The surface this antibody covers has two parts: an edge of strands and loops dotted with acidic side chains, and a greasier helical patch beside it. Both belong to our target, an HPr family phosphocarrier protein from Eubacteriales.

Here is the target: MLEFKVLLNMIEDAKKFVSIASKYNMDIIARNPKSIYEVDASSIMGMFSLDLSDPIIITTNNDELGRKFKTEVKKYIVH

And here is our starting Fv: VH: QVQLVQSGAEMKKPGSSVKVSCKASGGTFRSLRADWVRQAPGQGLEWMGGIAPTSGLTKYAEKFQGRLTITADRATNTAYMELSSLRFEDTAIYYCARKLRSLNRIDDTWYWGQGTLVTVSS VL: DIVMTQSPLSLPVTPGEPASISCRSNQSLLNGFGILLLNWYLQRPGQSPQVLIYFASSRAPGVPDRFSGSGSGTDFTLKISRVEAEDVGVYYCMQQFDEPYTFGPGTKVDIK

A model of the two together, with the target as the first chain:
């Protein structure tokens, strides 16, 4: 299970992130830190229901596809 | 077909505890969230708390803090609530509500279990 | 806590006629990206609740298009364009904007 943080505080960044996430046949879960509210990263309405002004946590359930996904979204990753 | 099946009705005495289970079945799916909601006789719906199975984080409504515990077992796709120090006013139908996606579905949606009647009486 | 109210609390209907249910919150449910964090549920007699509408206006899978939702920051409406006998039950709105999540008191829709 792969976990990393992204910052998607621009509307076009969030749209692009969702478009990329939708290409993968795996679970990609997004949440705000310390929140029990989780959404599918391939859902545009779900992603916009998060607080995107701060970094969000991404979790994947496939290590091989997750590493490929992480590389494709590298520009959004923060620490 | 995704189904949520809850454990059976319980008769409890004041001061005891109850543990209610909620198993998701009917396919391969991802559980994003499990919430517990209760409904006292003739009353509306009351959110009690929830768990995010991915992070393990829990949140409880303040009135239940200290006597409600929500857990999940991802291996069995089962969520649990345990309510201790039961009172007469805890008599209610307890529902699990889960945000699930089956393997072949595009969107997430909320599913509700059939409810579990817990009756607290002397 | 966010307080949710509904009106009417009881709504007698005739099949084939439209119906409208209002929901109001004591603070805005609109987030910074224009998403309204308000859901609608139907609890039919003797059944558990089921989701009808999420994000104020998005129908859940399998929900007929006679159901529609709309709203703005604090004011929300559920409409049924032509009521059917199976639409009888209690309709609840619920906010998911801030914890604890809270429900409206419910609107009982029944055949008159």
């Amino acid at each position: 299970m792969l976990e990393f943080k992204v910052l998607l505080n621009m509307i076009e960044d969030a749209k692009k992130f969702v478009s990329i996430a939708s290409k993968y046949n795996m679970d990609i879960i997004a949440r705000n830190p310390k929140s029990i509210y989780e959404v599918d990263a391939s859902s545009i309405m779900g992603m916009f229901s998060l607080d995107l002004s701060d970094p969000i946590i991404i979790t994947t359930n496939n290590d091989e596809l997750g590493r490929k996904f992480k590389t494709e979204v590298k520009k959004y990753i923060v620490h | 077909q995704v189904q949520l099946v809850q454990s059976g009705a319980e008769m409890k005495k004041p001061g005891s505890s109850v543990k209610v289970s909620c198993k998701a079945s009917g396919g391969t799916f991802r559980s994003l969230r499990a919430d517990w909601v209760r409904q006292a006789p003739g009353q509306g719906l009351e959110w009690m708390g929830g768990i995010a199975p991915t992070s393990g984080l829990t949140k409880y409504a303040e009135k239940f803090q200290g006597r409600l515990t929500i857990t999940a077992d991802r291996a069995t796709n089962t969520a649990y609530m345990e309510l201790s120090s039961l009172r007469f006013e805890d008599t209610a139908i307890y529902y699990c509500a889960r945000k699930l996606r089956s393997l072949n579905r595009i969107d997430d949606t909320w599913y509700w279990g059939q409810g579990t009647l817990v009756t607290v009486s002397s | 806590d966010i307080v949710m109210t509904q009106s009417p609390l009881s709504l007698p209907v005739t099949p084939g006629e439209p119906a409208s249910i209002s929901c109001r919150s004591n603070q805005s449910l609109l987030n910074g990206f224009g998403i309204l964090l308000l859901n609608w549920y139907l609890q039919r007699p003797g059944q558990s609740p089921q989701v009808l509408i999420y994000f104020a206006s998005s129908r859940a899978p399998g929900v007929p298009d006679r159901f529609s939702g709309s709203g703005s920051g604090t004011d929300f409406t559920l409409k049924i364009s032509r009521v059917e006998a199976e639409d009888v039950g209690v309709y609840y709105c619920m906010q998911q904007f801030d914890e604890p999540y809270t429900f409206g008191p419910g609107t009982k829709v029944d055949i008159k």

Nothing is measured in a lab: every structure and verdict comes from computer prediction. HC and LC mark the antibody's heavy and light chains, residues without a chain label are the target's, and numbering is sequential along each chain.

At the outset, HC lies along the edge, from D27 to D40, while LC covers M45, F48 and S49. Each round edits the running best, and only improvements carry forward.

## Round 1

Engineered into the starting design, HC L57G/LC S58G loosens predicted binding. HC L57 rests against K34 beforehand, while LC S58 only grazes M45. The variant cannot be placed reliably. Two glycines may remove packing and slacken the loops, but we can't apportion blame.

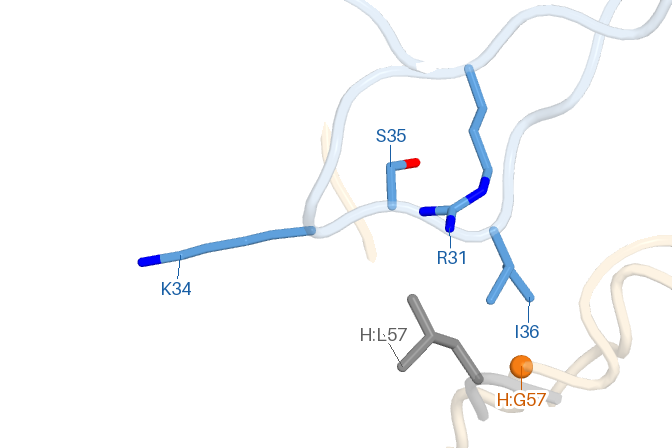
HC L57G near target K34 and I36, with the old side chain gray, the new one orange and target residues blue. Each close-up shows one of several predicted models, with close polar atoms joined by dashes; some don't hold up in repeat predictions, and the text doesn't count them.

## Round 2

For HC R30S/T54V, we log a predicted tie with the running best. Serine replaces salt bridges to D27 and D40 with hydrogen bonds to D27. Valine keeps touching T59 but cannot hydrogen-bond to E38. A new bridge from HC R101 to D27 may compensate.

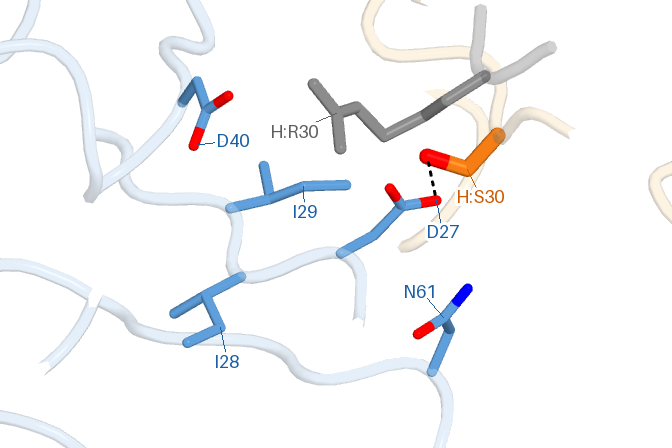
HC R30S with target D27, I29 and D40.

## Round 3

HC T54S in the binder is likely on par with the running best. The hydroxyl still bonds to E38. Packing on T59 goes, as does HC R30's bridge to D40, apparently at little cost.

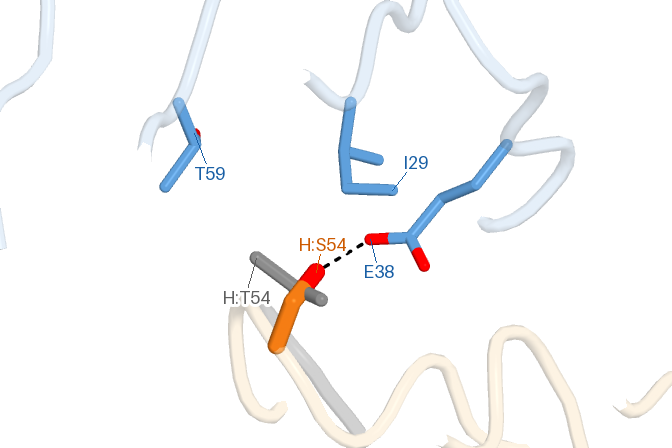
HC T54S with target I29, E38 and T59.

## Round 4

According to the structural model, HC R33T greatly increases binding. Arginine in this CDR-H1 position simply leans on I36. Threonine keeps that contact and hydrogen-bonds to the backbone of I36 and E38, while HC L32 picks up V39. A short polar side chain plausibly seats the loop better, outweighing lost packing on I29 and R31. We keep it.

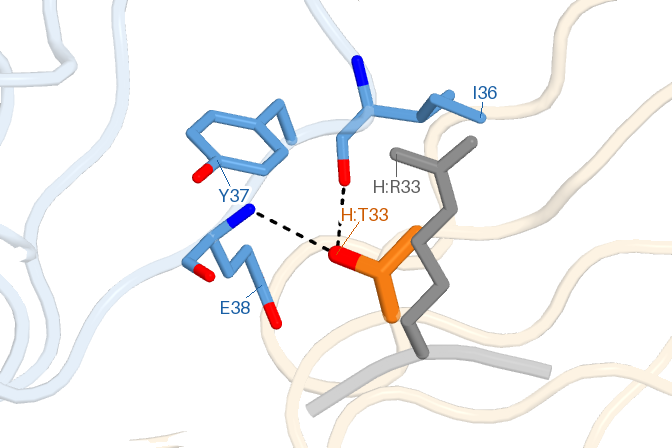
HC R33T with target I36, Y37 and E38.

## Round 5

With HC L57T on the binder, predicted binding is down against the running best. Leucine lies across K34, S35 and I36, whereas threonine hardly reaches them. This target loop seems to favor the longer, oilier side chain.

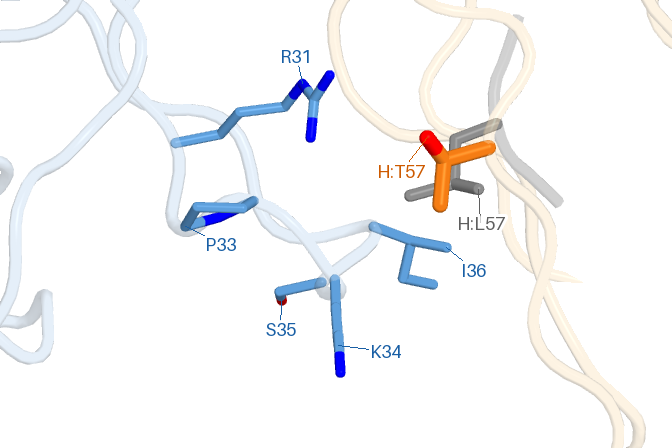
HC L57T with target K34, S35 and I36.

## Round 6

Built into the running best, HC I51L/S55T weakens modelled binding. HC position 51 only brushes I36 either way, and the threonine actually adds packing against R31. The contacts don't explain this loss.

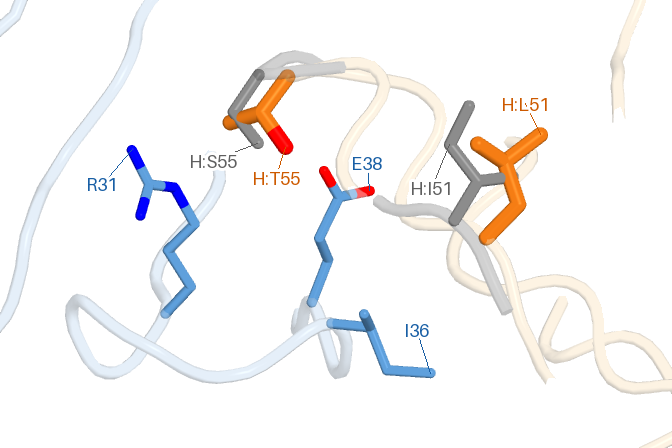
HC I51L/S55T with target R31, I36 and E38.

## Round 7

Next comes HC A52G/R101S, and the prediction reads better than the running best. Serine swaps a salt bridge to D40 for a hydrogen bond. Glycine gives up packing on I36 and E38, but nearby HC S55 now meets R31 and bonds to E38 through its backbone. Perhaps losing a methyl lets CDR-H2 settle in, though this round can't separate the edits. Both carry forward.

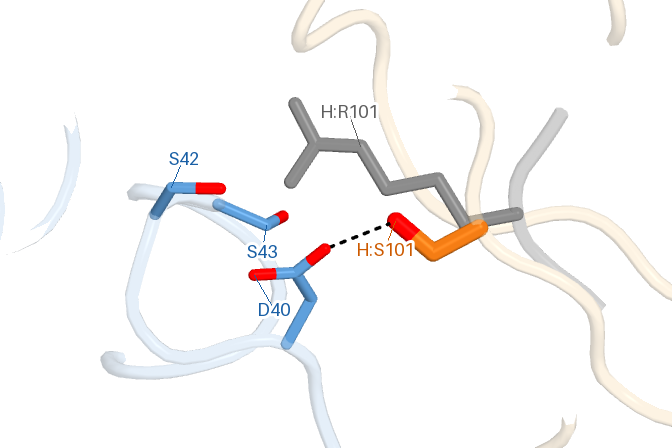
HC R101S with target D40, S42 and S43.

## Round 8

HC P53I/LC G32S likely makes a better binder than the running best. Isoleucine touches E38 less than proline does, and the serine just skims S53, where glycine has no steady partner. The benefit may be indirect: HC S55 gains another hydrogen bond to E38, HC I106 meets S43, and HC T33 lets go of I36 to pack against E38. We keep the pair.

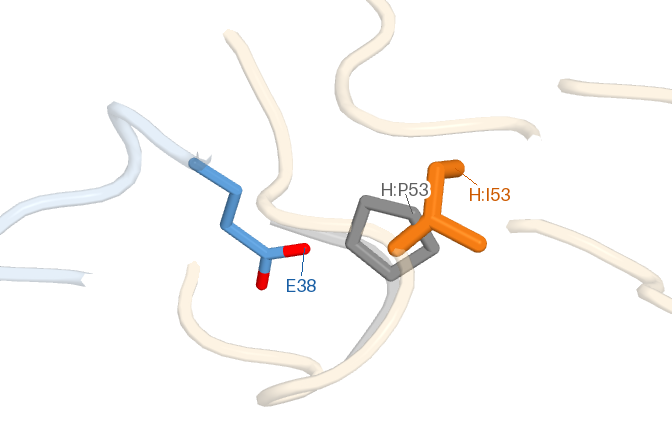
HC P53I with target E38.

## Round 9

The model says HC I51W/K99A decreases binding. Alanine loses the lysine's hydrogen bond to the E38 backbone, and tryptophan, like isoleucine, scarcely contacts I36. The missing bond, the added bulk or both could be responsible.

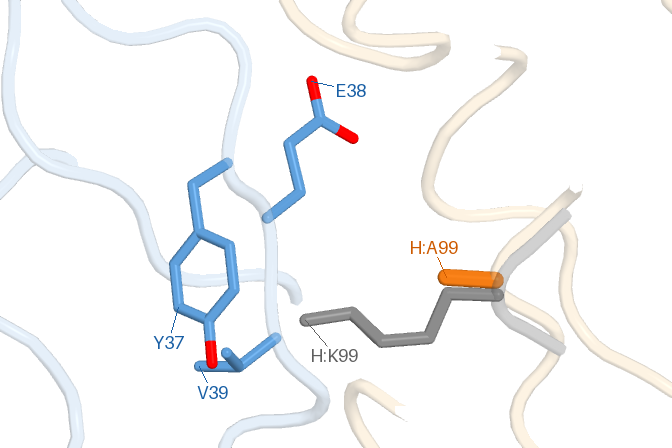
HC K99A with target Y37, E38 and V39.

## Round 10

Put HC G52A/T54S on the binder, and computed binding goes down. Serine retains threonine's contacts. Alanine presses on I36 and E38 again, and HC S55 loses its hydrogen bonds to E38. Since the serine edit is neutral in round 3, suspicion falls on the returning methyl.

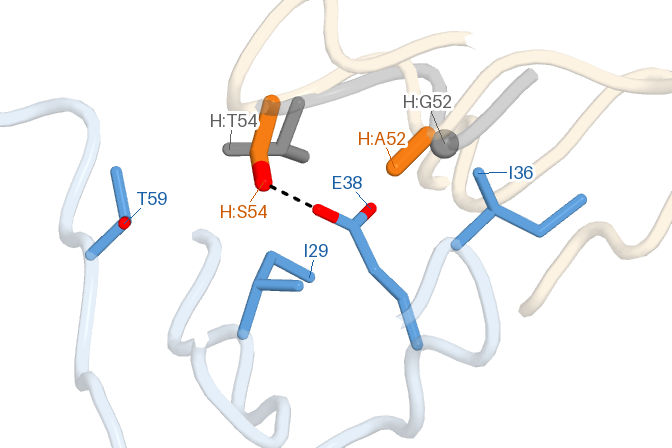
HC G52A/T54S with target I29, I36, E38 and T59.

## Round 11

Introduced into the running best, HC G52M/K59V sharply loosens predicted binding. No trustworthy pose emerges, so we reason from the old one. Methionine may crowd I36 and E38, and valine cannot reproduce the lysine's hydrogen bond to the K34 backbone.

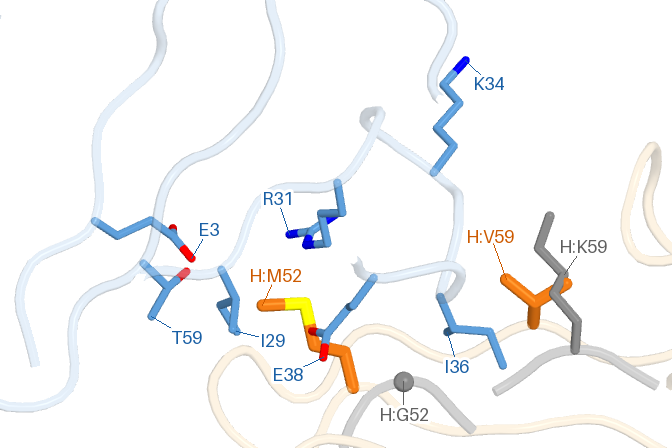
HC G52M/K59V with target K34, I36 and E38.

## Round 12

For HC G52H/S55N, the computed verdict is far worse than the running best. Again the complex is too uncertain to read. Histidine puts a ring where glycine has only hydrogen, and asparagine replaces a serine bonded to E38; either might unseat CDR-H2.

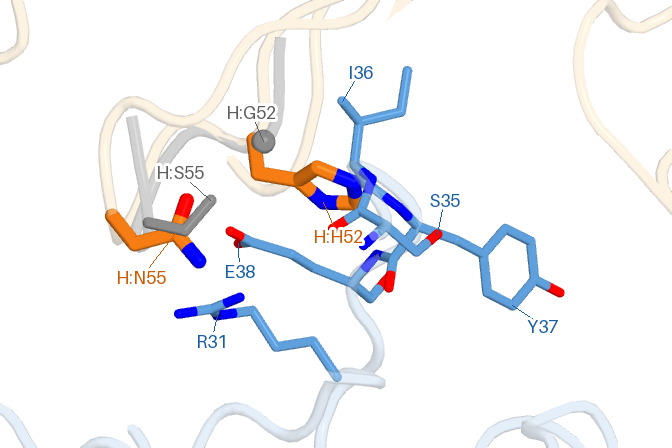
HC G52H/S55N laid onto the earlier design's pose, with target R31, I36 and E38.

## Round 13

HC T54R likely gives a far poorer binder than the running best. Arginine gains a salt bridge to D27 and still contacts I29 and T59, but the side-chain bond to E38 disappears, along with LC E99's packing on S35. Valine also forfeits that bond in round 2's tie, so size or charge seems the likelier problem.

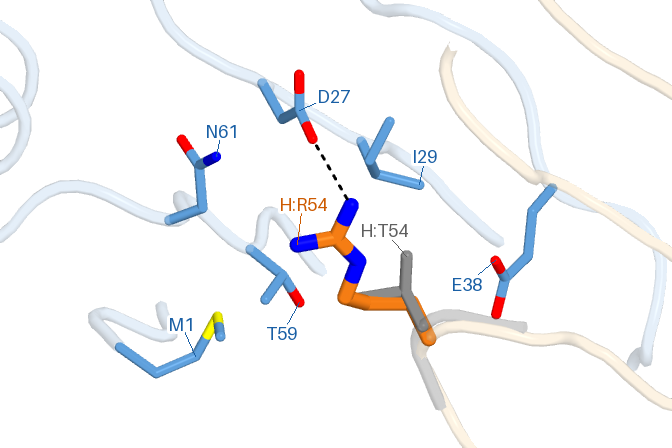
HC T54R with target D27, I29, E38 and T59.

## Round 14

By the model's account, HC G52A/LC E99L greatly decreases binding. Glutamate hydrogen-bonds to S35 and the I36 backbone, which leucine's side chain cannot do. Alanine again bears on I36 and E38, while HC T54 and HC S55 lose their backbone bonds to E38. Both edits may contribute.

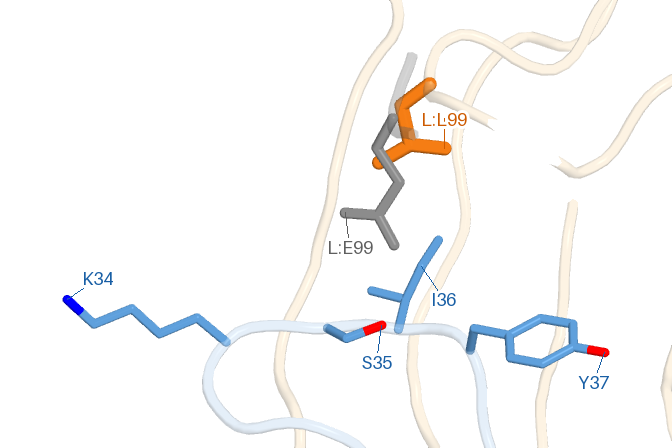
LC E99L with target S35 and I36.

## Round 15

With LC S58E on the binder, predicted binding is flat. The longer side chain turns a glancing touch on M45 into packing, but this apparently peripheral contact earns nothing, and serine stays.

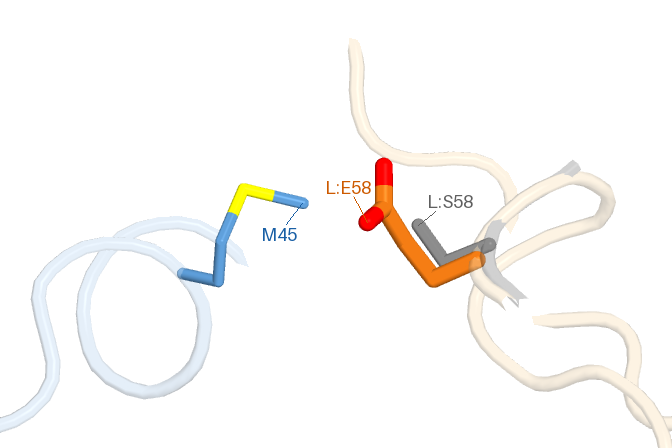
LC S58E with target M45.

## Round 16

Engineered into the running best, HC S101R preserves expected binding. Arginine rests against D40 in place of serine's hydrogen bond, without recovering its old salt bridge. Serine stays, and the tie hints that glycine drives round 7's gain, although the background has changed.

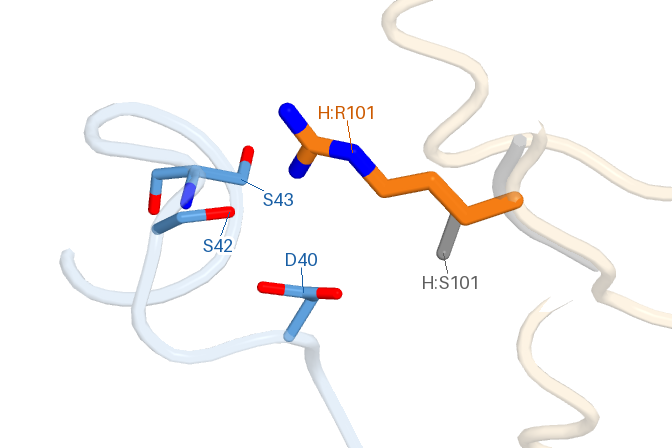
HC S101R with target D40, S42 and S43.

## Round 17

We log HC G50S as worse than the running best in prediction. Serine makes fuller contact with I36, but HC L57 and HC K59 lose hold of K34, and HC T54 leaves I29. Even this small addition may push CDR-H2 out of place.

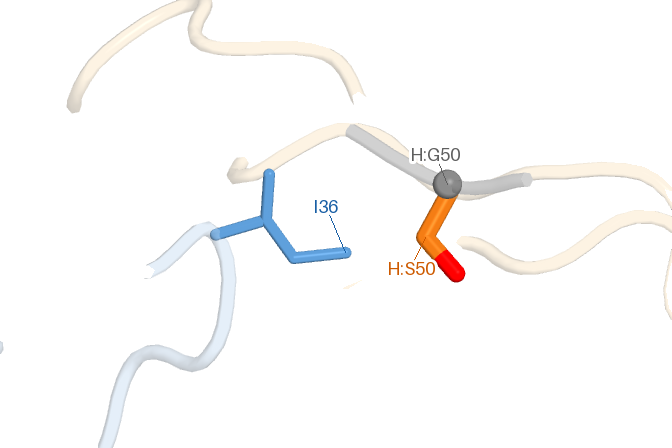
HC G50S with target I36.

## Round 18

LC F55W/Y101F is likely a poorer binder than the running best. Tryptophan keeps M45 but trades S49 for F48, while LC position 101 remains marginal near Y37. Across the interface, HC T33, HC L57 and HC I106 lose packing, suggesting that the pair shifts how the antibody sits.

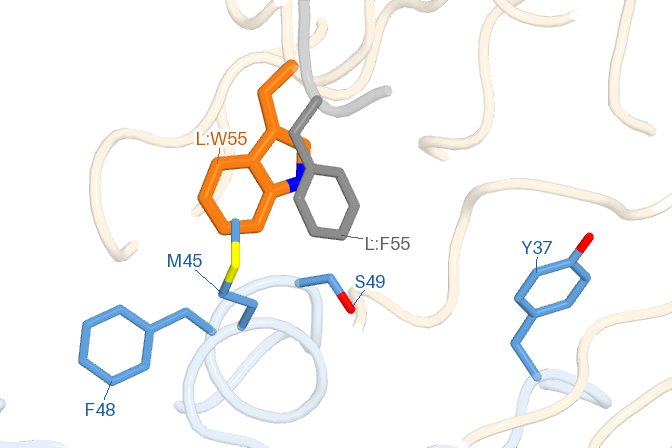
LC F55W with target M45, F48 and S49.

## What this target wants

The overall best comes from round 8 and carries HC R33T/A52G/P53I/R101S with LC G32S. It is predicted to bind far better than the start, through a confidently modelled interface.

Here is its sequence: VH: QVQLVQSGAEMKKPGSSVKVSCKASGGTFRSLTADWVRQAPGQGLEWMGGIGITSGLTKYAEKFQGRLTITADRATNTAYMELSSLRFEDTAIYYCARKLSSLNRIDDTWYWGQGTLVTVSS VL: DIVMTQSPLSLPVTPGEPASISCRSNQSLLNSFGILLLNWYLQRPGQSPQVLIYFASSRAPGVPDRFSGSGSGTDFTLKISRVEAEDVGVYYCMQQFDEPYTFGPGTKVDIK

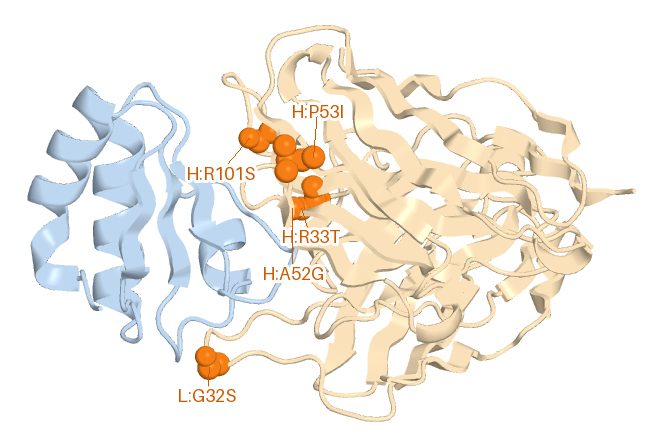
The final complex, with the target pale blue, the binder pale orange and side chains changed from the start as orange spheres.

The predictions favor a close, hydrogen-bonded fit along K34 to D40, centered on E38. That means threonine at HC 33, our clearest single gain, small hydroxyl side chains at HC 54 and HC 55, and glycine at HC 50 and probably HC 52. Around them, HC K59, HC K99 and LC E99 reach the target's backbone, and HC L57 supplies hydrophobic packing. HC 30 and HC 101 appear to accept either arginine or serine.

On the helical side, the favored design lays hydrophobic LC F33, LC I35, LC L37 and LC F55 over I11, M45, F48 and S49, with LC N31 bonding to backbone, though none is tested alone.

What the predictions discourage is added bulk in CDR-H2, shortening HC L57, and probably removing side chains that bond to the target's backbone. And don't assume an acidic edge calls for arginine: in these models, fit seems to count for more than an extra salt bridge.